The target was a BLUF domain-containing protein from Maricaulaceae, a member of a family known for sensing blue light with a flavin. Its site combined a helical face, a short strand beside it and an exposed strand near the C-terminus. The binder was a 69-residue minibinder.

Target sequence: MFLTRMIYHSAPRFETDSLALEQALAEIMAAGLRNNPAAGISGVLAVDGQRFIQVMEGPRDRLSETFARIGSDTRHRDLVIAFFGEVDSRVFPDWSVAMMNPITLPECEPRCVDYDAITAEGLLERARRIRETGAIAGRETRSDGESAA

Starting binder sequence: SVFRFILRVLRLFLESEAPPLEEVRPDAEAPKIRVRLRRRRIDGIDRAVLDIVDDDGDVYYVSRPAPDQ

Predicted complex (target, then binder):
């Protein structure tokens, strides 16, 4: 299996604090938290108020399927693929959704980041920092019935 | 859905330095959610964590960095 990383960013199609955005985030969270662990996909969806940043790490075939679909996903716009390639190791142990906390990440305003110039490495670091300092949602790995309790 | 509840808890955790338990109540849309507040080490960082168990027994969590003790 080739360990592959995909990094992209996009804008949410819906306005901040709208019910439509809330529903879209819930659907993305549902799909990711239910399905990504079984597919061997780790990473993060980092939400910084203006952009979605997604890092996905996993099998090349699974990420290729995702790549084929993300352009037609109506929940976002202005998609930029910053990286799709083989990597030696994972940066993220599991897949999670992370919301930026602007108080604990001083460069948190989207206008402080030039998304037209940011590199793949810059996106990865920003996603990592948002996950580190923000609120995250994830899923426990079930090994047997006792760990579910 | 459990994921709308998880999203609501995520937003409360952004604002809260204390557990949001009195503001985190299951409603009719999510009647079988059980919650437990604890501390966990995630990726080398100590975090305040709320475990959320859905109807199927799947366990999700929401967390934020724990305050220094």

Each effect reported here rests on a computed assessment of a predicted complex, so neither structures nor outcomes were measured.

In the starting complex, the binder's first helix lay against the target's helical face (Glu22 to Arg34) and reached target Met99 and Ala135. The binder's third strand paired with the target's exposed strand through backbone hydrogen bonds, from binder Val59, Tyr61 and Ser63 to target Glu140, Gly138 and Ile136, respectively. This design was the initial running best, and each round mutated the running best and was compared with it.

Round 1 tested L10G, which was computed to be highly unfavorable. Leu10, in the binder's first helix, had packed against target Met99, Ala135, Ile136 and Ala137, and without it the model could not place the binder reliably. Glycine has no side chain to cover that nonpolar patch and also destabilizes helices, so either effect could have contributed.

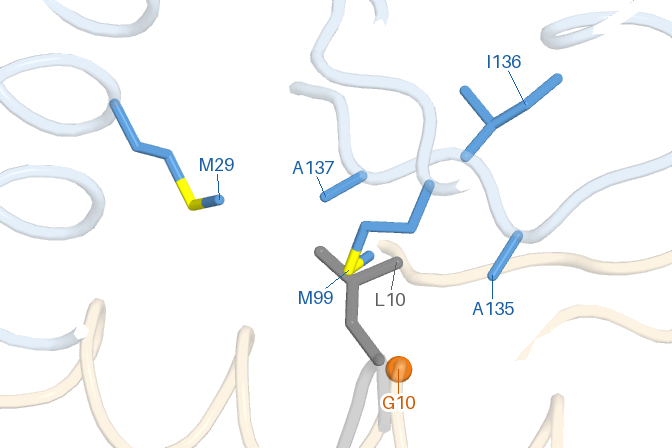
L10G is shown with the old side chain in gray, the new one in orange and target Met29, Met99, Ala135, Ile136 and Ala137 in blue. Throughout, dashed lines are the polar contacts of just the one model drawn; the text goes by what most predictions agree on, which may be fewer bonds.

Round 2 combined V2Y, I6P and L10V, leaving the binder far less likely to bind, by the model. No dependable complex emerged. All three sites lay in the first helix, where Val2 had no consistent target contact and Ile6 rested on target Met29. Proline interrupts helical hydrogen bonding and valine has less reach than leucine, but their effects could not be separated.

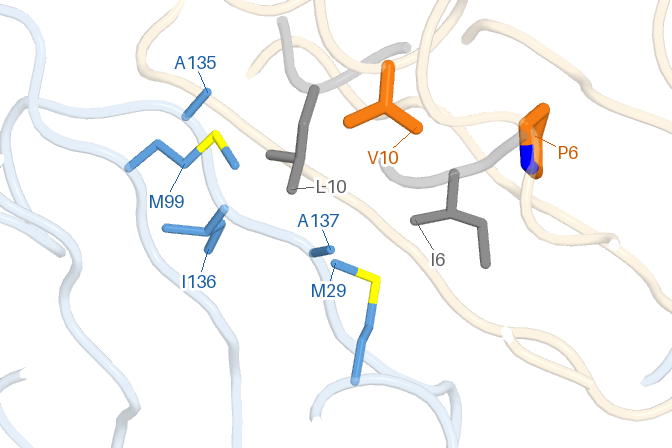
L10V and I6P are overlaid on the earlier design's pose, near target Met29, Met99 and Ala135 to Ala137.

In round 3, L10M, D58E and Y61F together left predicted binding essentially unchanged. Binder Met10 kept the leucine's contacts and extended to target Val97 and Ala98. On the binder's third strand, Glu58 preserved the salt bridge to target Arg139, while Phe61 still paired with target Gly138 and packed along that strand, though no longer on Ile136. These conservative mutations appeared tolerated as a set but were not retained.

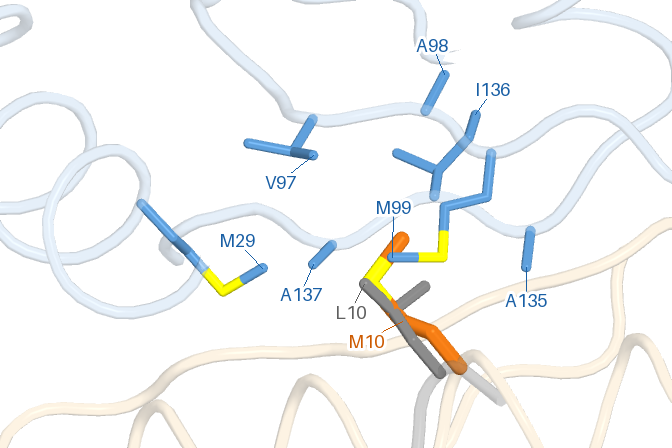
L10M is shown with target Met29, Val97 to Met99 and Ala135 to Ala137.

The round 4 variant, with I6Y, L14F and I42Q, was expected to be a much weaker binder, and its placement was uncertain. Binder Ile6 had contacted target Met29, and binder Leu14, further along the helix, had contacted target Met99, Asn101 and Ala135. Aromatic rings may have been too bulky there. Ile42, in the binder's first strand, had no stable target contact, although a polar replacement could have disturbed the fold.

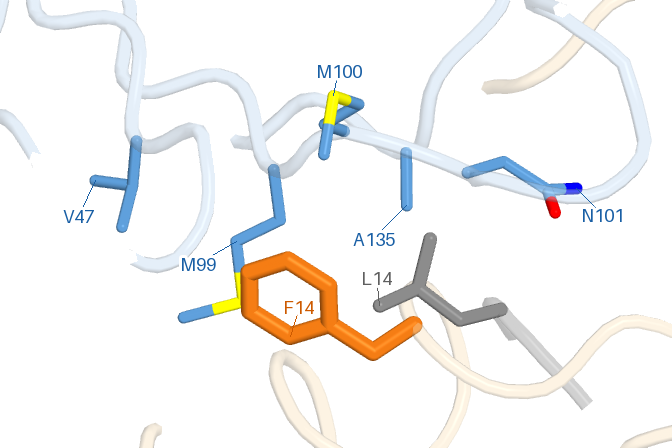
L14F is superimposed on the earlier design's pose, beside target Val47, Met99, Met100, Asn101 and Ala135.

V2F, F3L and Y60L followed in round 5 and were computed to be strongly unfavorable. No reliable binding arrangement was found. Binder Phe3 had spread across target Ala26, Met29, Ala30, Leu33 and Arg34, while Tyr60, on the binder's third strand, touched target Leu33 and Arg139. Shrinking both rings to leucine plausibly weakened the packing around Leu33, although V2F could not be excluded as a cause.

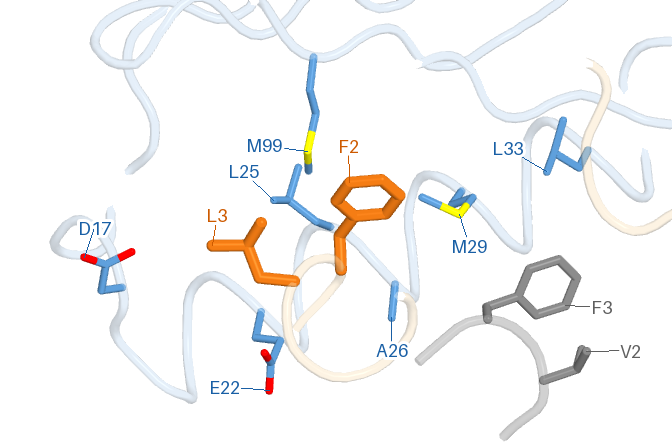
F3L and V2F are laid onto the earlier design's pose, with target Glu22, Leu25, Ala26, Met29, Leu33 and Met99.

Round 6 introduced L10A, F13L and L14Y, and by the model binding became much less likely. The complex was again poorly defined. Binder Phe13 had only grazed target Ala135, whereas binder Leu10 and Leu14 had both packed on it and on target Met99. Alanine probably left that surface underfilled, and tyrosine may have crowded it.

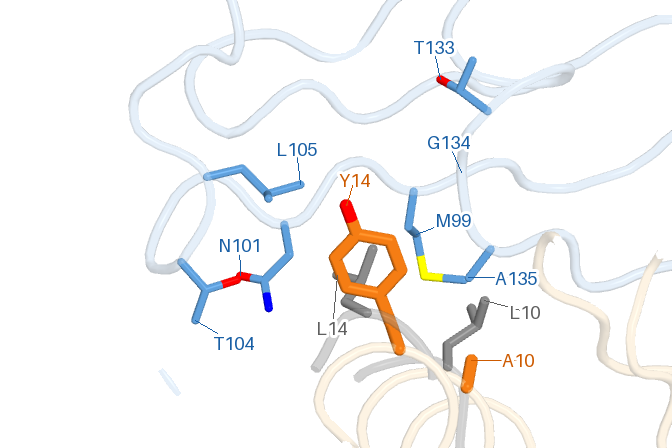
L14Y and L10A are shown near target Met99, Asn101, Thr133, Gly134 and Ala135.

The single mutation of round 7, S63A, gave what was expected to be a stronger binder. Like the serine, binder Ala63 formed a backbone hydrogen bond with target Ile136, but it also packed against that residue. A methyl group probably suited this nonpolar neighbor better than a hydroxyl did. The variant became the running best, and S63A was carried forward.

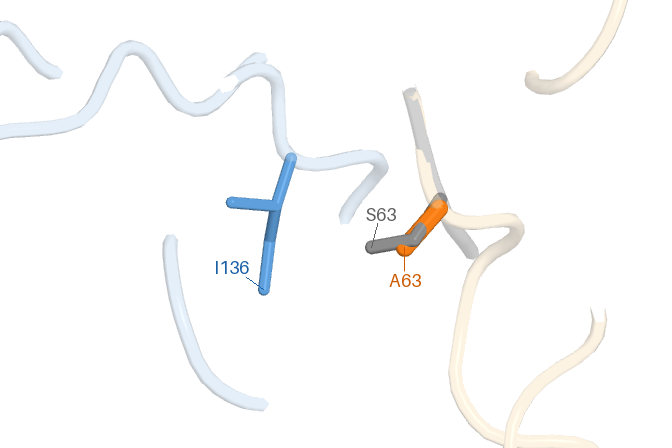
S63A is shown beside target Ile136.

In round 8, the combination of L10M, L14V and Y61R was computed to be unfavorable. Binder Met10 again reached target Val97 and Ala98, and Val14 kept the leucine's partners. Binder Arg61 retained the strand pairing and gained a salt bridge to target Glu140, but gave up the tyrosine's packing on target Ile136, Gly138 and Arg139. The charge pair may have been poor compensation for the ring, although the shorter Val14 could also have contributed.

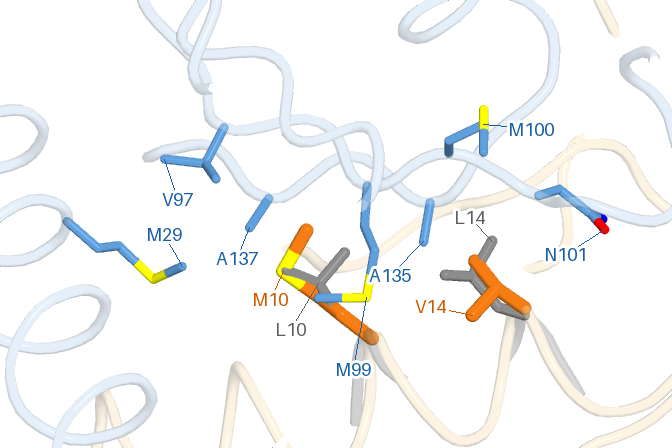
L10M and L14V are shown with target Met29, Val97, Met99 to Asn101, Ala135 and Ala137.

Round 9 tested D58I alone, and the variant was about as likely to bind as the running best, by the model. The salt bridge from binder Asp58 to target Arg139 gave way to packing of isoleucine against the same arginine. A negative charge therefore seemed dispensable here, perhaps because arginine's long side chain also offers nonpolar contact. The mutation was not kept.

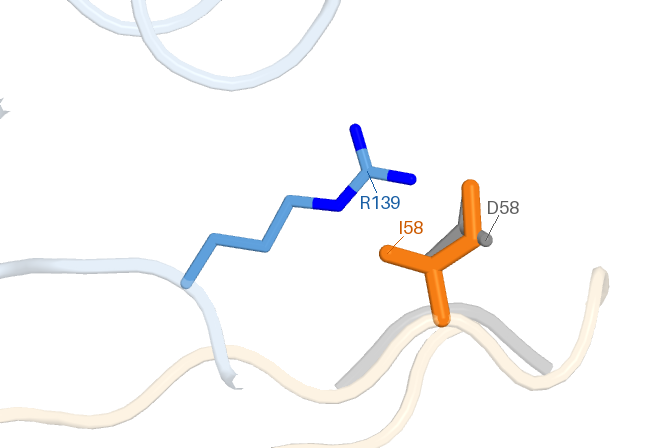
D58I is shown next to target Arg139.

With L10K, in round 10, the design was expected to be a far weaker binder. Binder Lys10 still touched target Met99 and Ala135 but lost Ile136 and Ala137, and binder Leu7 shifted from target Glu22 to Ala26. Lysine favors helices, so the likelier explanation was the cost of placing a charge in a nonpolar patch.

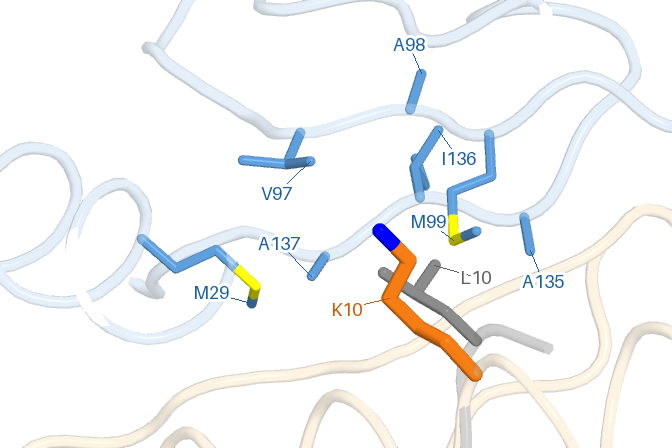
L10K is shown among target Met29, Val97 to Met99 and Ala135 to Ala137.

Round 11 brought together F3W, R47D and Y61L, a set computed to be very unfavorable. The model settled on no trustworthy complex. Tryptophan may have overfilled the space that binder Phe3 occupied on the target helix, and leucine removed the ring lying along target Gly138. Arg47, in the binder's second strand, had hydrogen-bonded to the backbone of target Glu132, an acidic residue that aspartate could repel. No single cause was isolated.

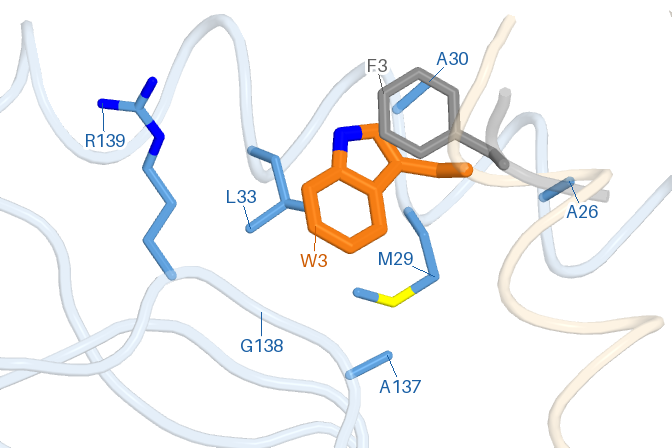
F3W is shown with target Ala26, Met29, Ala30, Leu33 and Ala137 to Arg139.

L7I, L10M and F13L made up round 12, and the resulting design was more likely to bind, by the model. Binder Ile7 kept target Leu25 and Met29 and exchanged Glu22 for the nonpolar Ala26 and Met99. Binder Met10 added target Val97 and Ala98, while Leu13 had no persistent target contact. Elsewhere, binder Arg8 formed a salt bridge with target Glu22, and binder Arg47 lost its hydrogen bond.

Fuller nonpolar packing was a plausible explanation, but no mutation could be credited individually, and L10M had already appeared in sets that brought no gain. All three joined S63A in the new running best.

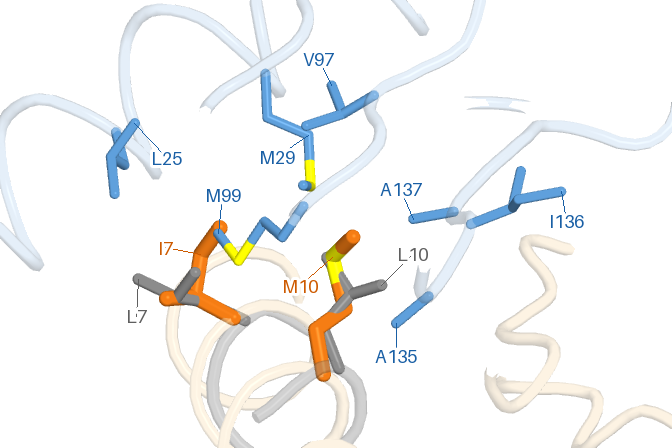
L10M and L7I are shown against target Leu25, Met29, Val97, Met99 and Ala135 to Ala137.

Round 13 applied D58E, Y61E and P65L, and the variant was expected to bind much more weakly. Its position on the target was unresolved. Binder Glu61 replaced the ring on target Gly138 and Arg139 with a negative charge near target Glu140. This seemed the likeliest cause, since D58E had been tolerated in round 3, but Pro65, a binder loop residue touching target Gly134 and Ala135, had changed too.

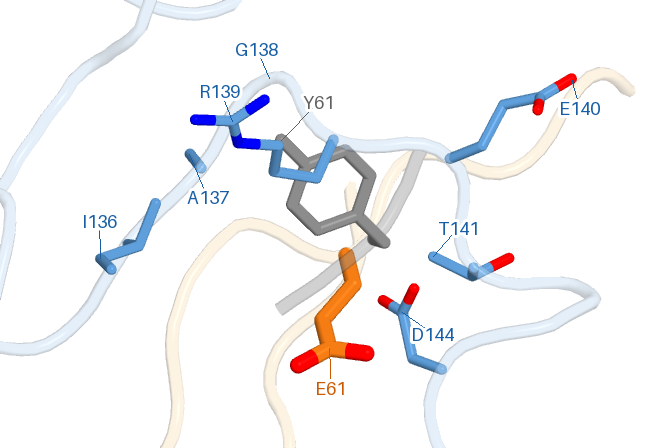
Y61E is shown alongside target Ile136 to Thr141 and Asp144.

P65L by itself, in round 14, was computed to be roughly neutral. Binder Leu65 packed on target Ile136 in place of Gly134 and Ala135, and formed a backbone hydrogen bond with Gly134. These contacts brought no net gain, and the mutation was not adopted. The result also pointed away from P65L as the main cause of the preceding loss.

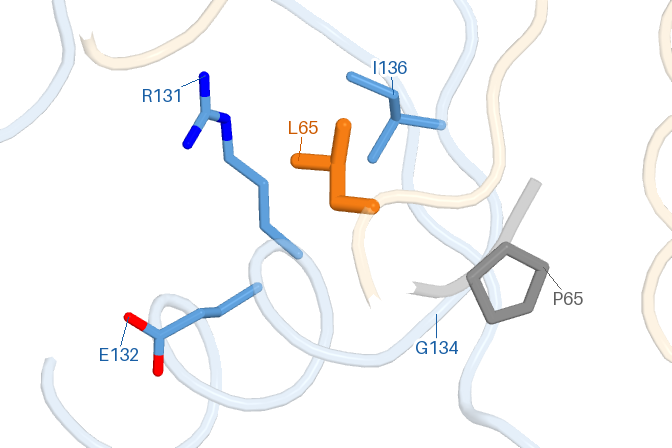
P65L is shown with the old binder laid onto the new pose, near target Arg131, Glu132, Gly134 and Ile136.

Round 15 combined L14V, Y61Q and P65L, which made binding less likely, by the model. Binder Val14 lost the leucine's contact with target Ala135 and its backbone hydrogen bond to target Asn101. Binder Gln61 kept the strand pairing and hydrogen-bonded to the backbone of target Thr141, but packed on Glu140 instead of Gly138 and Arg139. Binder Leu65 now touched target Thr133. Reduced packing at positions 14 and 61 could have accounted for the decline.

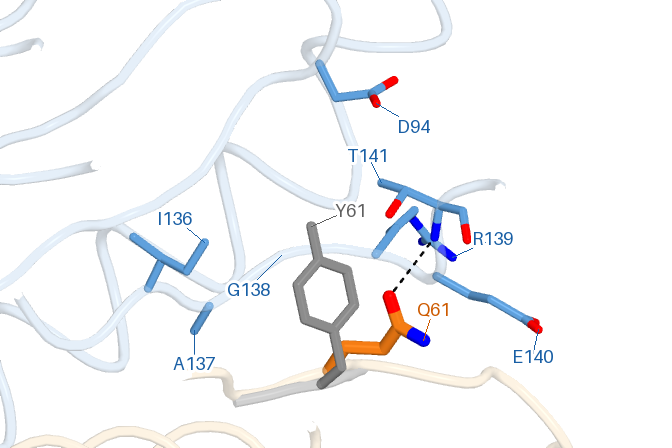
Y61Q is shown with target Asp94 and Ile136 to Thr141.

In round 16, V59K, Y60N and P65H were computed to be severely unfavorable. Binder Lys59 lost the valine's packing and backbone hydrogen bond with target Glu140. Binder Asn60 took over that bond, abandoning the tyrosine's contacts with target Leu33 and Arg139, and binder His65 only brushed target Gly134. The pattern suggested that the strand pairing had slipped locally, while the nonpolar link to the target helix was lost.

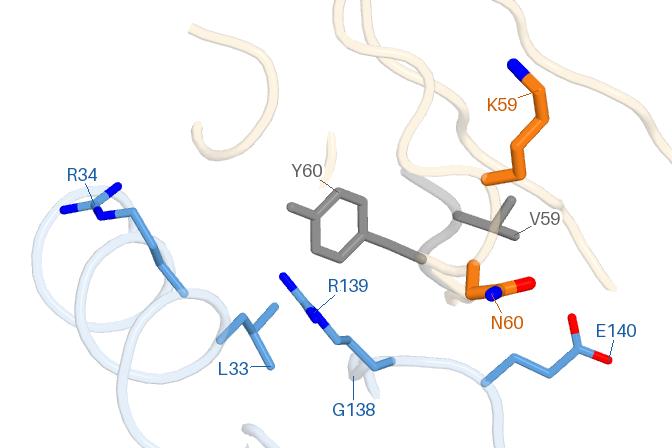
Y60N and V59K are shown near target Leu33, Arg34 and Gly138 to Glu140.

The round 17 design, carrying R11K, L14A and D58N, was expected to be a weaker binder. In the binder helix, Lys11 formed a salt bridge with target Glu22 and packed on Met99, both only lightly touched by the arginine. Ala14, however, kept just marginal contact where leucine had packed on target Met99, Met100, Asn101 and Ala135. Binder Asn58 hydrogen-bonded to target Arg139 in place of the salt bridge. Given the earlier tolerance at position 58, L14A was the most plausible cause.

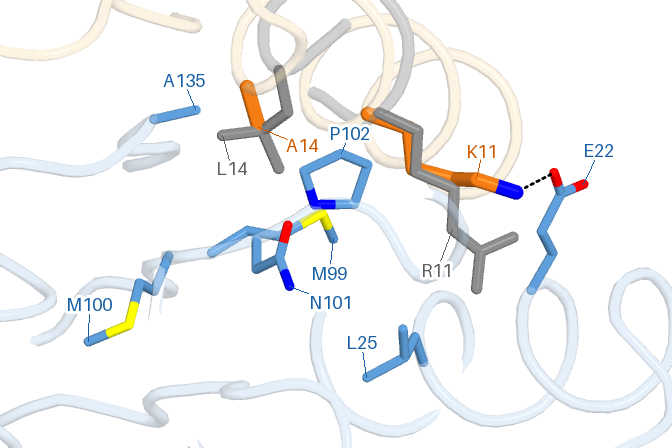
L14A and R11K are shown with target Glu22, Leu25, Met99 to Pro102 and Ala135.

Round 18 tested Y61Q alone, and the model judged the variant much less likely to bind. Binder Gln61 kept the backbone hydrogen bond to target Gly138 but traded packing on Gly138 and Arg139 for contact with Glu140. Binder Phe3 also lost target Leu33. Since glycine leaves the strand surface open, a flat ring probably covered it better than a flexible polar chain. The contacts did not explain why the loss exceeded that in round 15, which included the same mutation.

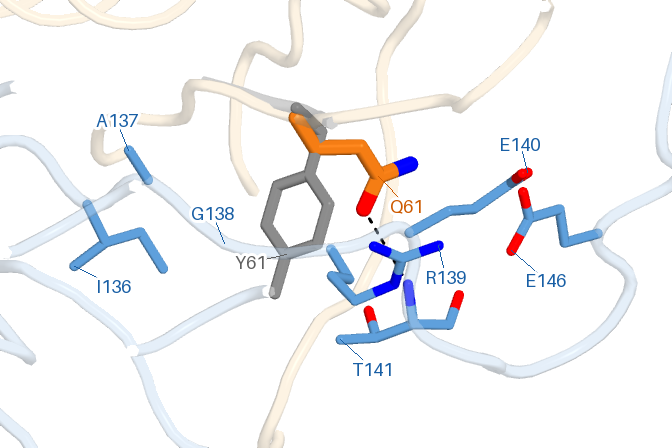
Y61Q is shown beside target Ile136 to Thr141 and Glu146.

The best design overall came from round 12 and differed from the start by L7I, L10M, F13L and S63A. It was expected to be a much stronger binder than the starting design, and its interface was predicted with confidence.

Final binder sequence: SVFRFIIRVMRLLLESEAPPLEEVRPDAEAPKIRVRLRRRRIDGIDRAVLDIVDDDGDVYYVARPAPDQ

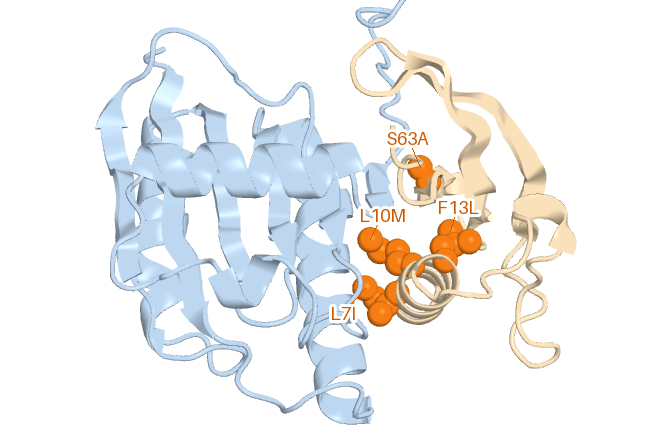
The whole final complex is shown with the target in pale blue, the binder in pale orange and the side chains that differ from the start as orange spheres.

For this target, the predictions favored a nonpolar helix face joined to a paired strand. Binder position 10 called for a long nonpolar side chain, leucine or methionine, against target Met99 and Ala135 to Ala137, and both glycine and lysine were strongly disfavored. The best design surrounded it with Phe3, Ile6 and Ile7 on the target helix and Leu14 near target Met99 and Asn101. Every variant with a smaller or aromatic residue at position 14, or a replacement at 3 or 6, fared worse, though always alongside other mutations.

On the binder strand, the predictions favored intact backbone pairing at positions 59, 61 and 63, an aromatic ring at 61 over target Gly138, and alanine rather than serine at 63. Evidence from combined mutations also supported keeping Val59 and Tyr60. Positions 58 and 65 were more permissive, accepting isoleucine and leucine, respectively. The main changes to avoid were shrinking the central nonpolar side chains, introducing a charge among them, and exchanging the ring at position 61 for a polar residue, even one that offered a new salt bridge or hydrogen bond.